Biochemist: Arginine is the signature residue of this site, recurring across its helices and loops. The target is a bacterial exonuclease domain-containing protein, and its partner is an 82-residue helical minibinder.

The target sequence is: MKNFVAIDFETANYEPTSICSVGLVVVRGGEITQRMHRLVCPEPDYYIRRFSEQVHGIYPADTCGAPTFDAVWSEIVPWVEGLPFVAHNKAFDERVLRAACRMYGIDYTYGTFLCTLRQARRVIPRTSIANYRLPTVCAYLGIPFDRHHYALADAEGCARIALRLWGDEE

The starting binder is: NEEYEEANYEFLEKLADRIEYIAENSDMDEEILDKLVDELYEIVDELAVELRKAKPKKVQEIRKRYAEKFEEAIEKYKKLSQ

Modelled complex:
Amino acid sequence: MKNFVAIDFETANYEPTSICSVGLVVVRGGEITQRMHRLVCPEPDYYIRRFSEQVHGIYPADTCGAPTFDAVWSEIVPWVEGLPFVAHNKAFDERVLRAACRMYGIDYTYGTFLCTLRQARRVIPRTSIANYRLPTVCAYLGIPFDRHHYALADAEGCARIALRLWGDEE
Amino acid sequence: NEEYEEANYEFLEKLADRIEYIAENSDMDEEILDKLVDELYEIVDELAVELRKAKPKKVQEIRKRYAEKFEEAIEKYKKLSQ
Repeated sequence: MKNFVAIDFETANYEPTSICSVGLVVVRGGEITQRMHRLVCPEPDYYIRRFSEQVHGIYPADTCGAPTFDAVWSEIVPWVEGLPFVAHNKAFDERVLRAACRMYGIDYTYGTFLCTLRQARRVIPRTSIANYRLPTVCAYLGIPFDRHHYALADAEGCARIALRLWGDEE
Repeated sequence: NEEYEEANYEFLEKLADRIEYIAENSDMDEEILDKLVDELYEIVDELAVELRKAKPKKVQEIRKRYAEKFEEAIEKYKKLSQ
């Protein structure tokens, strides 16, 4: 797989519309061609303290002046149009994307949304790996990774996993 | 108040962790597993909204109802995978 967008969302709370950051890595011709990180004003605009303090380090002060998801997404679309999406445990990110698009009336059609967690389960024997979490799969493949829960770092880890685990698929 | 809010977040966290565990470790057929995981996230999403709106005295009823929905979804998809 040589042409795709790895994407990662962080959320402020348990509501699926509450995106507070987006990280994406565009891969074209098997090479990373674009890296993008954007803060997003979440909706509803409240933060679970544990998420800020123990997960992603994003606080209300960071996002109070940030654009809403619709503005951020309109900026992102030209870079990702026509490419399949990839995420680690895509069920989370696909759900969040759909919920945010529905909230803001965005009619965005993506083709394929692929999952590096599922692919890792297919191709890495369970006995060879402690678990299939993003940092563990990165370590297994020799991919440097040290900022888990930073959306751009997570997206880049995911992109590099995808390049390793799907081979030369087009 | 803070006490029941924290207990609500712990409950939601426990369910979200179970979804990730199921997605990582289940031996169900992958298509069936994908549908189960999607449905479990929908249950947790709805629960989060309901808990935010709920008065304190309704919280335990809501948690019980959604825990039952969660377990019923797991059982439904286990039967489909057999």

How should I read the outcomes?

Structural biologist: Every structure and outcome here is a prediction, with no measured affinity behind it. Each mutant carries swaps in the binder and is compared with the current lead, the best design so far.

Biochemist: What does E13→V do?

Structural biologist: Binder E13 forms a salt bridge with target R50. The swap is expected to hurt. Valine rests against target F51 instead, which probably cannot make up for the lost charge pair.

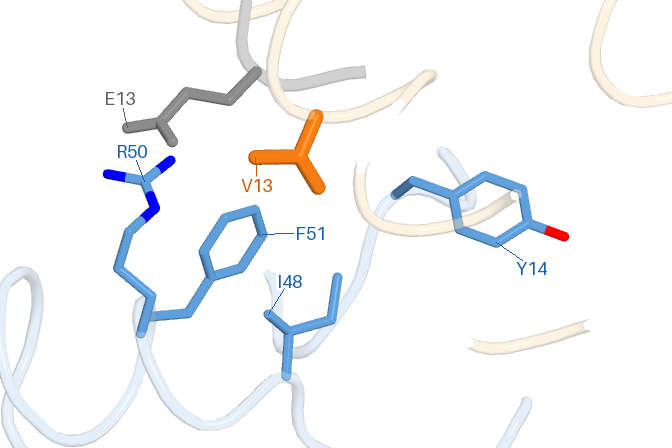
E13→V is shown near target R50 and F51, with the old side chain gray, the new one orange and target residues blue. Here and below, any dashes link polar atoms that lie close in one sampled model; the discussion ignores those that don't recur across predictions.

Biochemist: And L12→W + E24→N?

Structural biologist: L12 lies against target Y14, and the E24 backbone hydrogen-bonds to target R121. This pair is expected to hurt. Both contacts survive and N24 adds target N89 and L117, but the binder's second helix loses some packing, which may outweigh the gain.

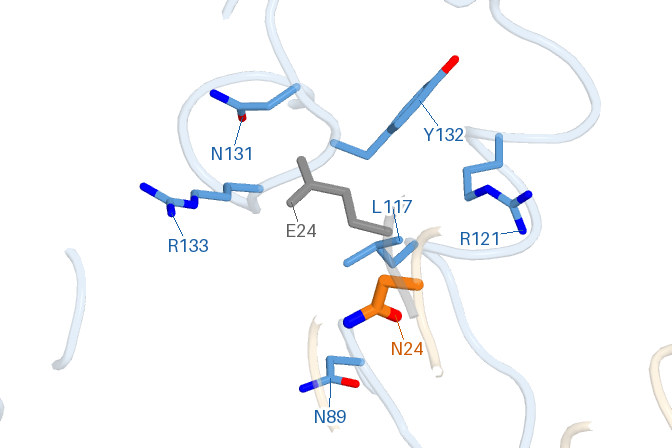
E24→N is shown with target N89, L117 and R121.

Biochemist: How about N25→F + K69→Q?

Structural biologist: N25 only grazes target R121 and R126, and K69 has no lasting contact. The mutant is expected to help and becomes the current lead. F25 settles against target R126, N131 and Y132, while Q69 stays uninvolved. The ring's broad surface is the likelier cause, though the swaps come together.

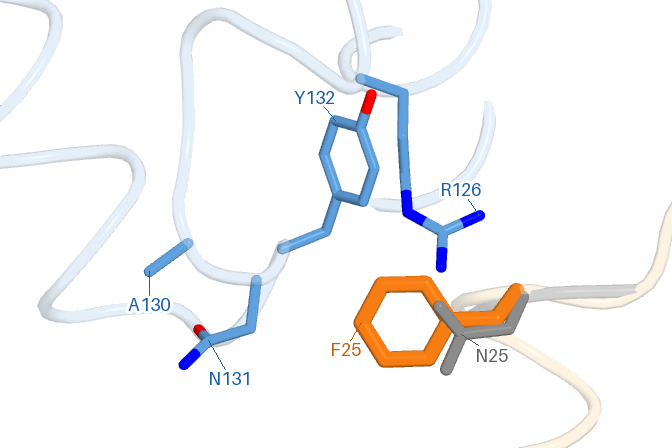
N25→F is shown with target R126, N131 and Y132.

Biochemist: What happens with E24→D + V49→N?

Structural biologist: E24 now also hydrogen-bonds to the target backbone at Y132 and R133, and V49 touches target E15. These swaps are expected to hurt badly, and no reliable binding pose emerges. Aspartate may be too short to reach that backbone, but the polar residue at 49 could also be responsible.

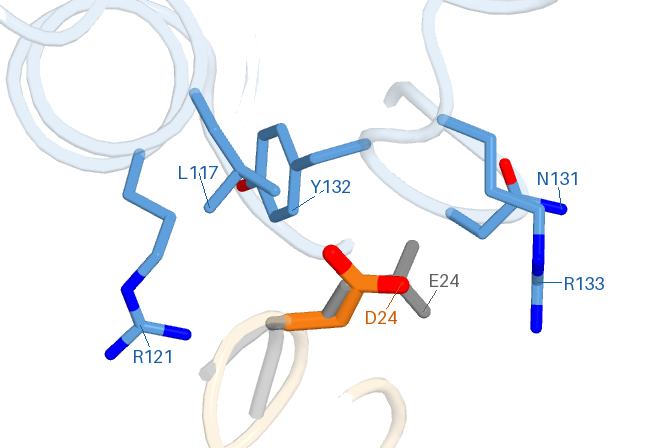
E24→D is shown with target R121, Y132 and R133.

Biochemist: And Y9→F + Y41→F?

Structural biologist: Y9 leans on target I48. Y41 sits against target A91, F92 and R95 and hydrogen-bonds to N89. Removing both hydroxyls is expected to hurt greatly, leaving the binder's placement uncertain. Losing the bond to N89 is a plausible cause, although Y41→F never appears alone.

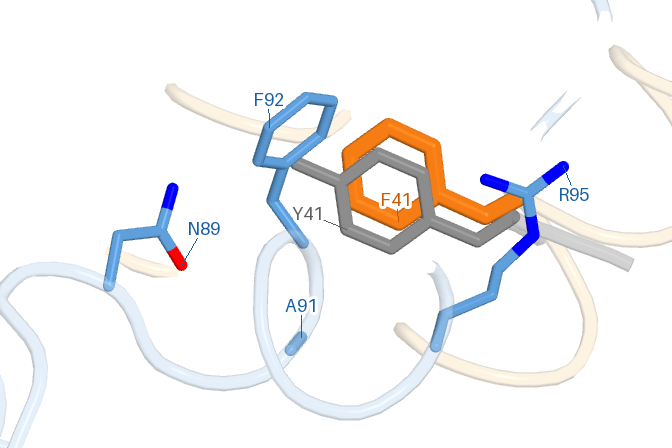
Y41→F is shown with target N89, A91, F92 and R95.

Biochemist: What of E13→M + R52→F?

Structural biologist: E13 pairs with target R50, while R52 pairs with target E15 and lies against Y46. The mutant is expected to hurt severely. It has no dependable pose, perhaps because neither hydrophobic replacement can form a salt bridge.

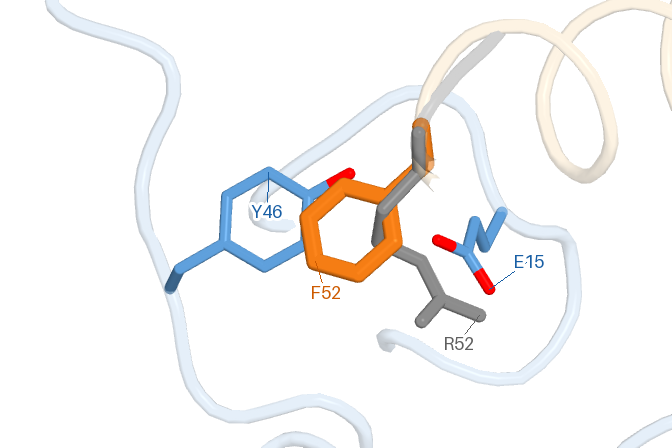
R52→F is laid onto the earlier design's pose, beside target E15 and Y46.

Biochemist: How does E24→K + F25→L fare?

Structural biologist: Both old residues engage the target loop around Y132. Changing them is expected to hurt a great deal. The binder adopts a different pose, with both new side chains on target F92. Lysine may be unwelcome among the nearby arginines, and leucine lacks the flat ring.

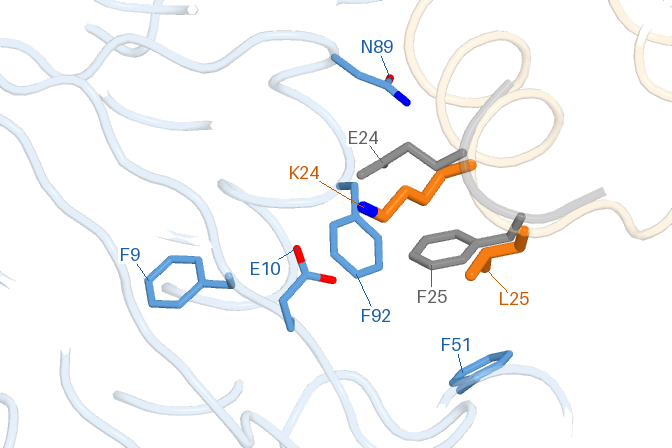
E24→K + F25→L is shown near target F51, N89 and F92, with the old binder laid onto the new pose.

Biochemist: And E20→D + E30→D?

Structural biologist: E20 forms a salt bridge with target R133, and E30 with target R118 and R122. Shortening both is expected to help, and this becomes the current lead. D30 keeps both bridges, D20 loses its own and just brushes target N89, and binder Y9 gains target Y46. These contacts don't clearly explain the improvement.

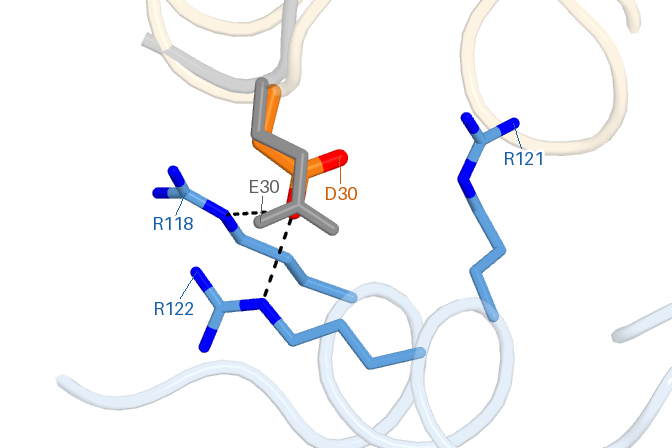
E30→D is shown with target R118, R121 and R122.

Biochemist: What does E2→A do?

Structural biologist: E2, near the start of the first helix, has no regular partner. The swap is expected to make little difference and is not kept. Alanine also stays clear of the target, though binder F25 loses its contact with target Y132.

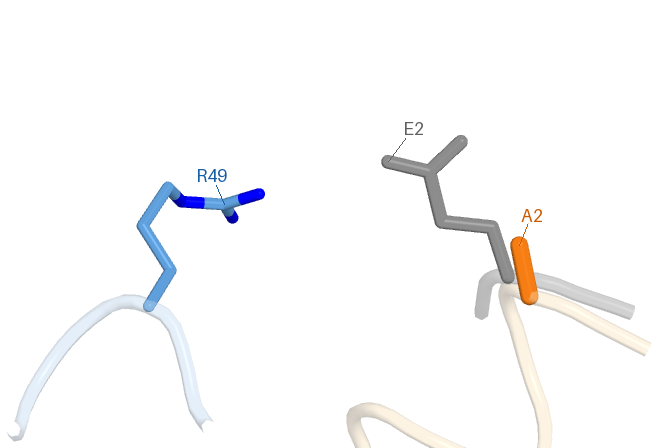
E2→A is shown with target R49.

Biochemist: How about Y9→L + A23→W?

Structural biologist: Y9 touches target Y46 and I48, and the A23 backbone bonds to target R121. The expected result is about even, so the current lead stays. L9 meets target Y14, I48 and R50, and W23 spreads over a patch including target N89, L117 and R118. However, binder D34 loses its salt bridge to R118, so gains and losses may cancel.

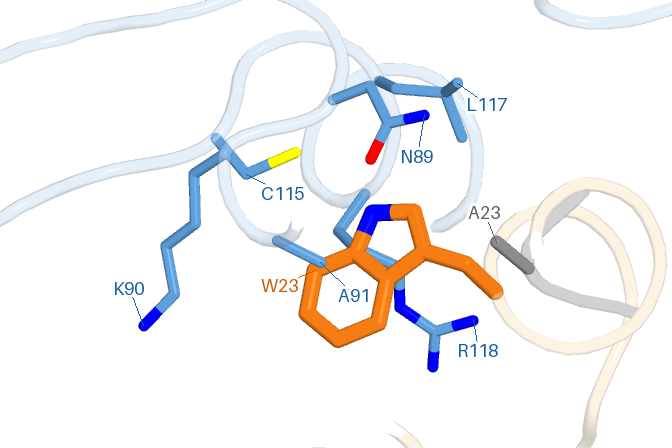
A23→W is shown with target N89, K90, A91, C115, L117 and R118.

Biochemist: And E2→D + L33→D?

Structural biologist: E2 has no partner, and L33 only skims target R121. This mutant is expected to neither help nor hurt, and is set aside. D2 stays free, while D33 bridges to target R118 and R121. Other binder acids already pair with R118, so another may add little.

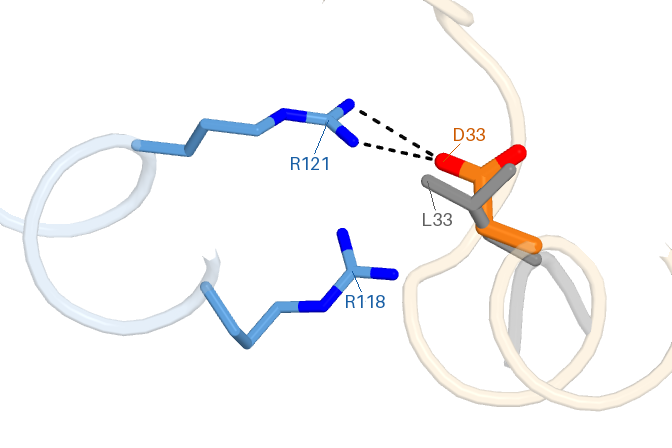
L33→D is shown with target R118 and R121.

Biochemist: What about D20→E + D45→L?

Structural biologist: D20 scarcely reaches target N89, while D45 rests on target P16 and pairs with R95. Together the swaps are expected to hurt. E20 regains target R133, and L45 turns to target Y14 and E15. The lost R95 bridge probably matters, but the mutant also undoes half of an earlier favorable pair.

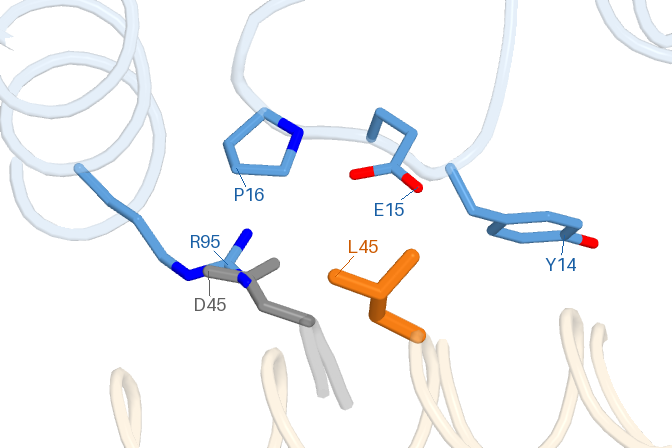
D45→L is shown with target Y14, E15, P16 and R95.

Biochemist: And R52→N?

Structural biologist: R52 stretches along target E15, P44 and Y46, forming a salt bridge with E15. This single swap is expected to hurt badly. Asparagine hardly reaches that loop region, and binder Y9 and V49 lose contacts there too. Arginine's length and charge both seem useful.

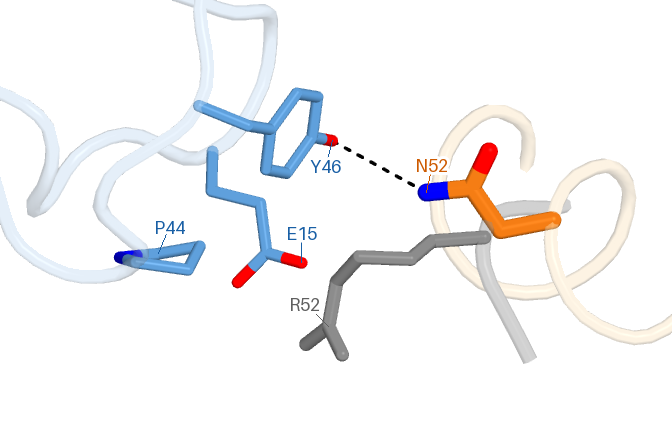
R52→N is shown with target E15, P44 and Y46.

Biochemist: What comes of L12→S + Y41→V?

Structural biologist: L12 covers target Y14, and Y41 occupies the target patch around N89 and F92. The pair is expected to hurt heavily, with no trustworthy pose. Smaller side chains presumably leave both surfaces uncovered, though their effects can't be separated.

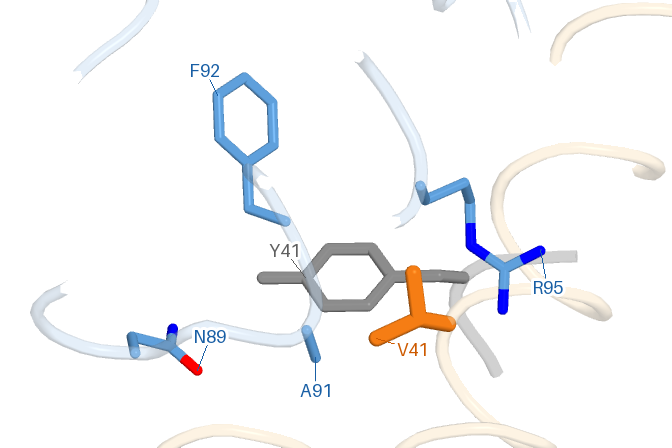
Y41→V is shown with target N89, A91, F92 and R95.

Biochemist: How about F25→S?

Structural biologist: F25 lies against target R126, N131 and Y132. Serine is expected to hurt. It offers only a backbone hydrogen bond to R126, which supports the idea that the ring's packing is valuable.

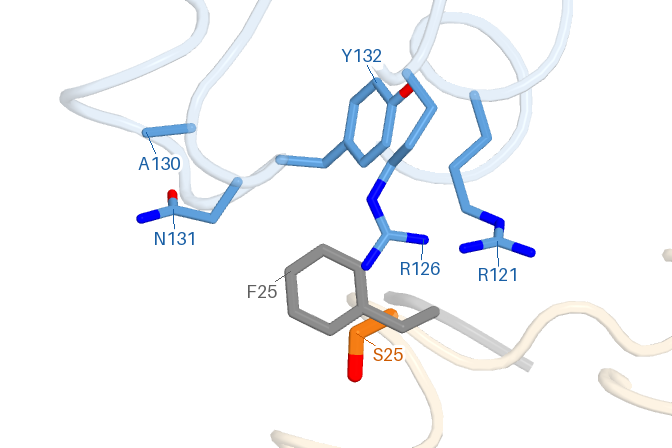
F25→S is shown with target R126, N131 and Y132.

Biochemist: And I22→D?

Structural biologist: I22, in the first helix, makes only glancing contact with target R121. The swap is expected to hurt greatly. D22 finds no steady partner, the pose shifts, and binder A23 and E24 lose their backbone bonds to R121. Isoleucine may support the binder's own fold in a way a charged residue cannot.

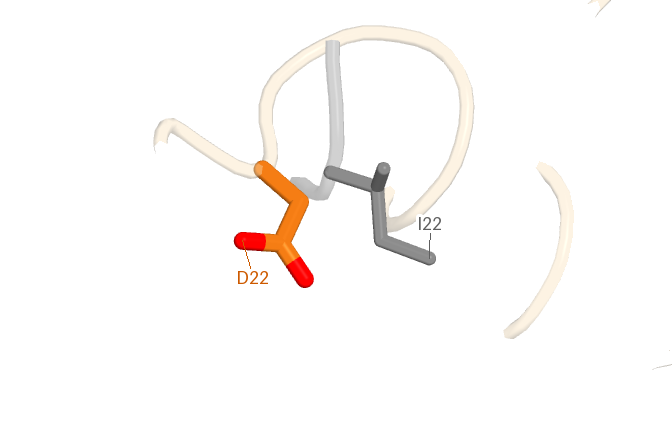
I22→D is shown with no target residue close enough to draw.

Biochemist: What does E24→Q do?

Structural biologist: E24 bonds to target R121 and to the backbone of Y132 and R133. Glutamine is expected to help, and this mutant becomes the current lead. Q24 keeps the Y132 bond and nestles against target L117 and Y132, while binder D20 gains a salt bridge to R133. A neutral amide with the same reach may tolerate close packing better than a charge does.

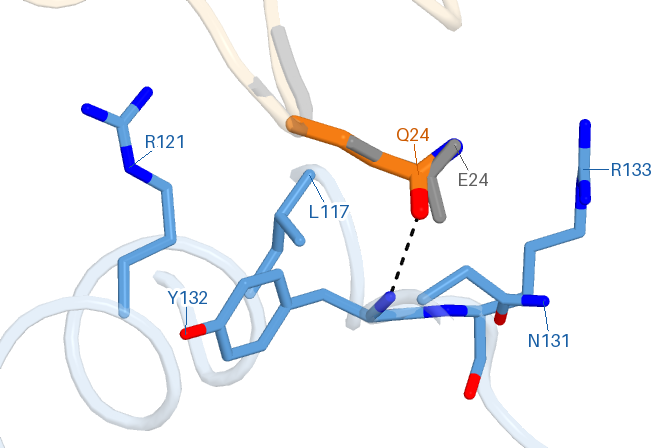
E24→Q is shown with target L117, Y132 and R133.

Biochemist: And D45→H + R52→Y?

Structural biologist: D45 pairs with target R95, and R52 with target E15. Replacing them is expected to hurt. H45 hydrogen-bonds to both of those target residues, but Y52 makes no lasting contact. The new bonds probably compensate only partly for the lost salt bridges.

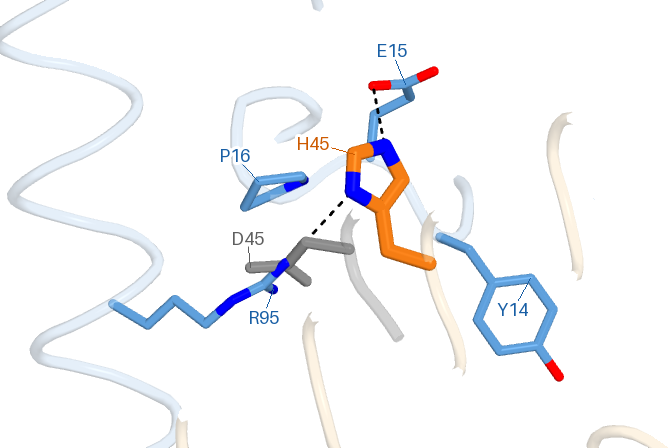
D45→H is shown with target E15, P16 and R95.

Biochemist: Which design is best overall?

Structural biologist: The one carrying E20→D + E24→Q + N25→F + E30→D + K69→Q. It is predicted to bind far better than the starting design, and its interface is modelled with confidence.

Its sequence is: NEEYEEANYEFLEKLADRIDYIAQFSDMDDEILDKLVDELYEIVDELAVELRKAKPKKVQEIRKRYAEQFEEAIEKYKKLSQ

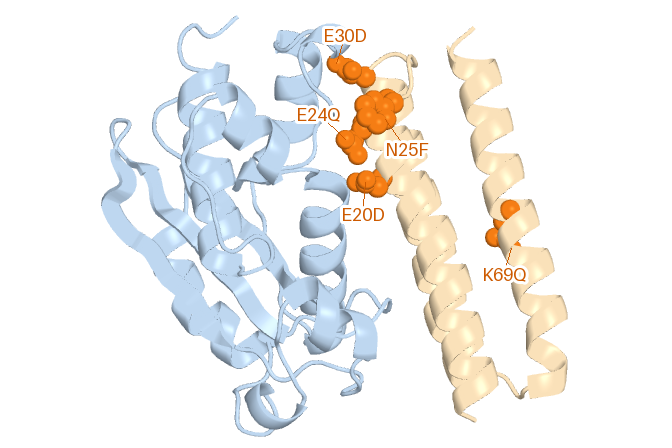
The whole final complex is shown with the target pale blue, the binder pale orange and side chains that differ from the start as orange spheres.

Biochemist: So what does this target want from a binder?

Structural biologist: The predictions favor acids facing its arginines: binder E13 at target R50, D20 at R133, D30 and D34 at R118, and D45 at R95. The charges run the other way at binder position 52, where a long arginine meets target E15.

They also favor glutamine at binder position 24 and phenylalanine at 25, against the target's Y132 loop, with isoleucine retained at 22. Tyrosine at 41 looks worth keeping for both its ring and its hydroxyl, though that evidence comes from paired swaps.

Extra bulk at 23 or another acid at 33 brings no clear predicted gain in the pairs tried. The predictions argue against shortening 52, shrinking 25, putting an acid at 22, or trading the salt bridges at 13, 45 and 52 for hydrophobic side chains.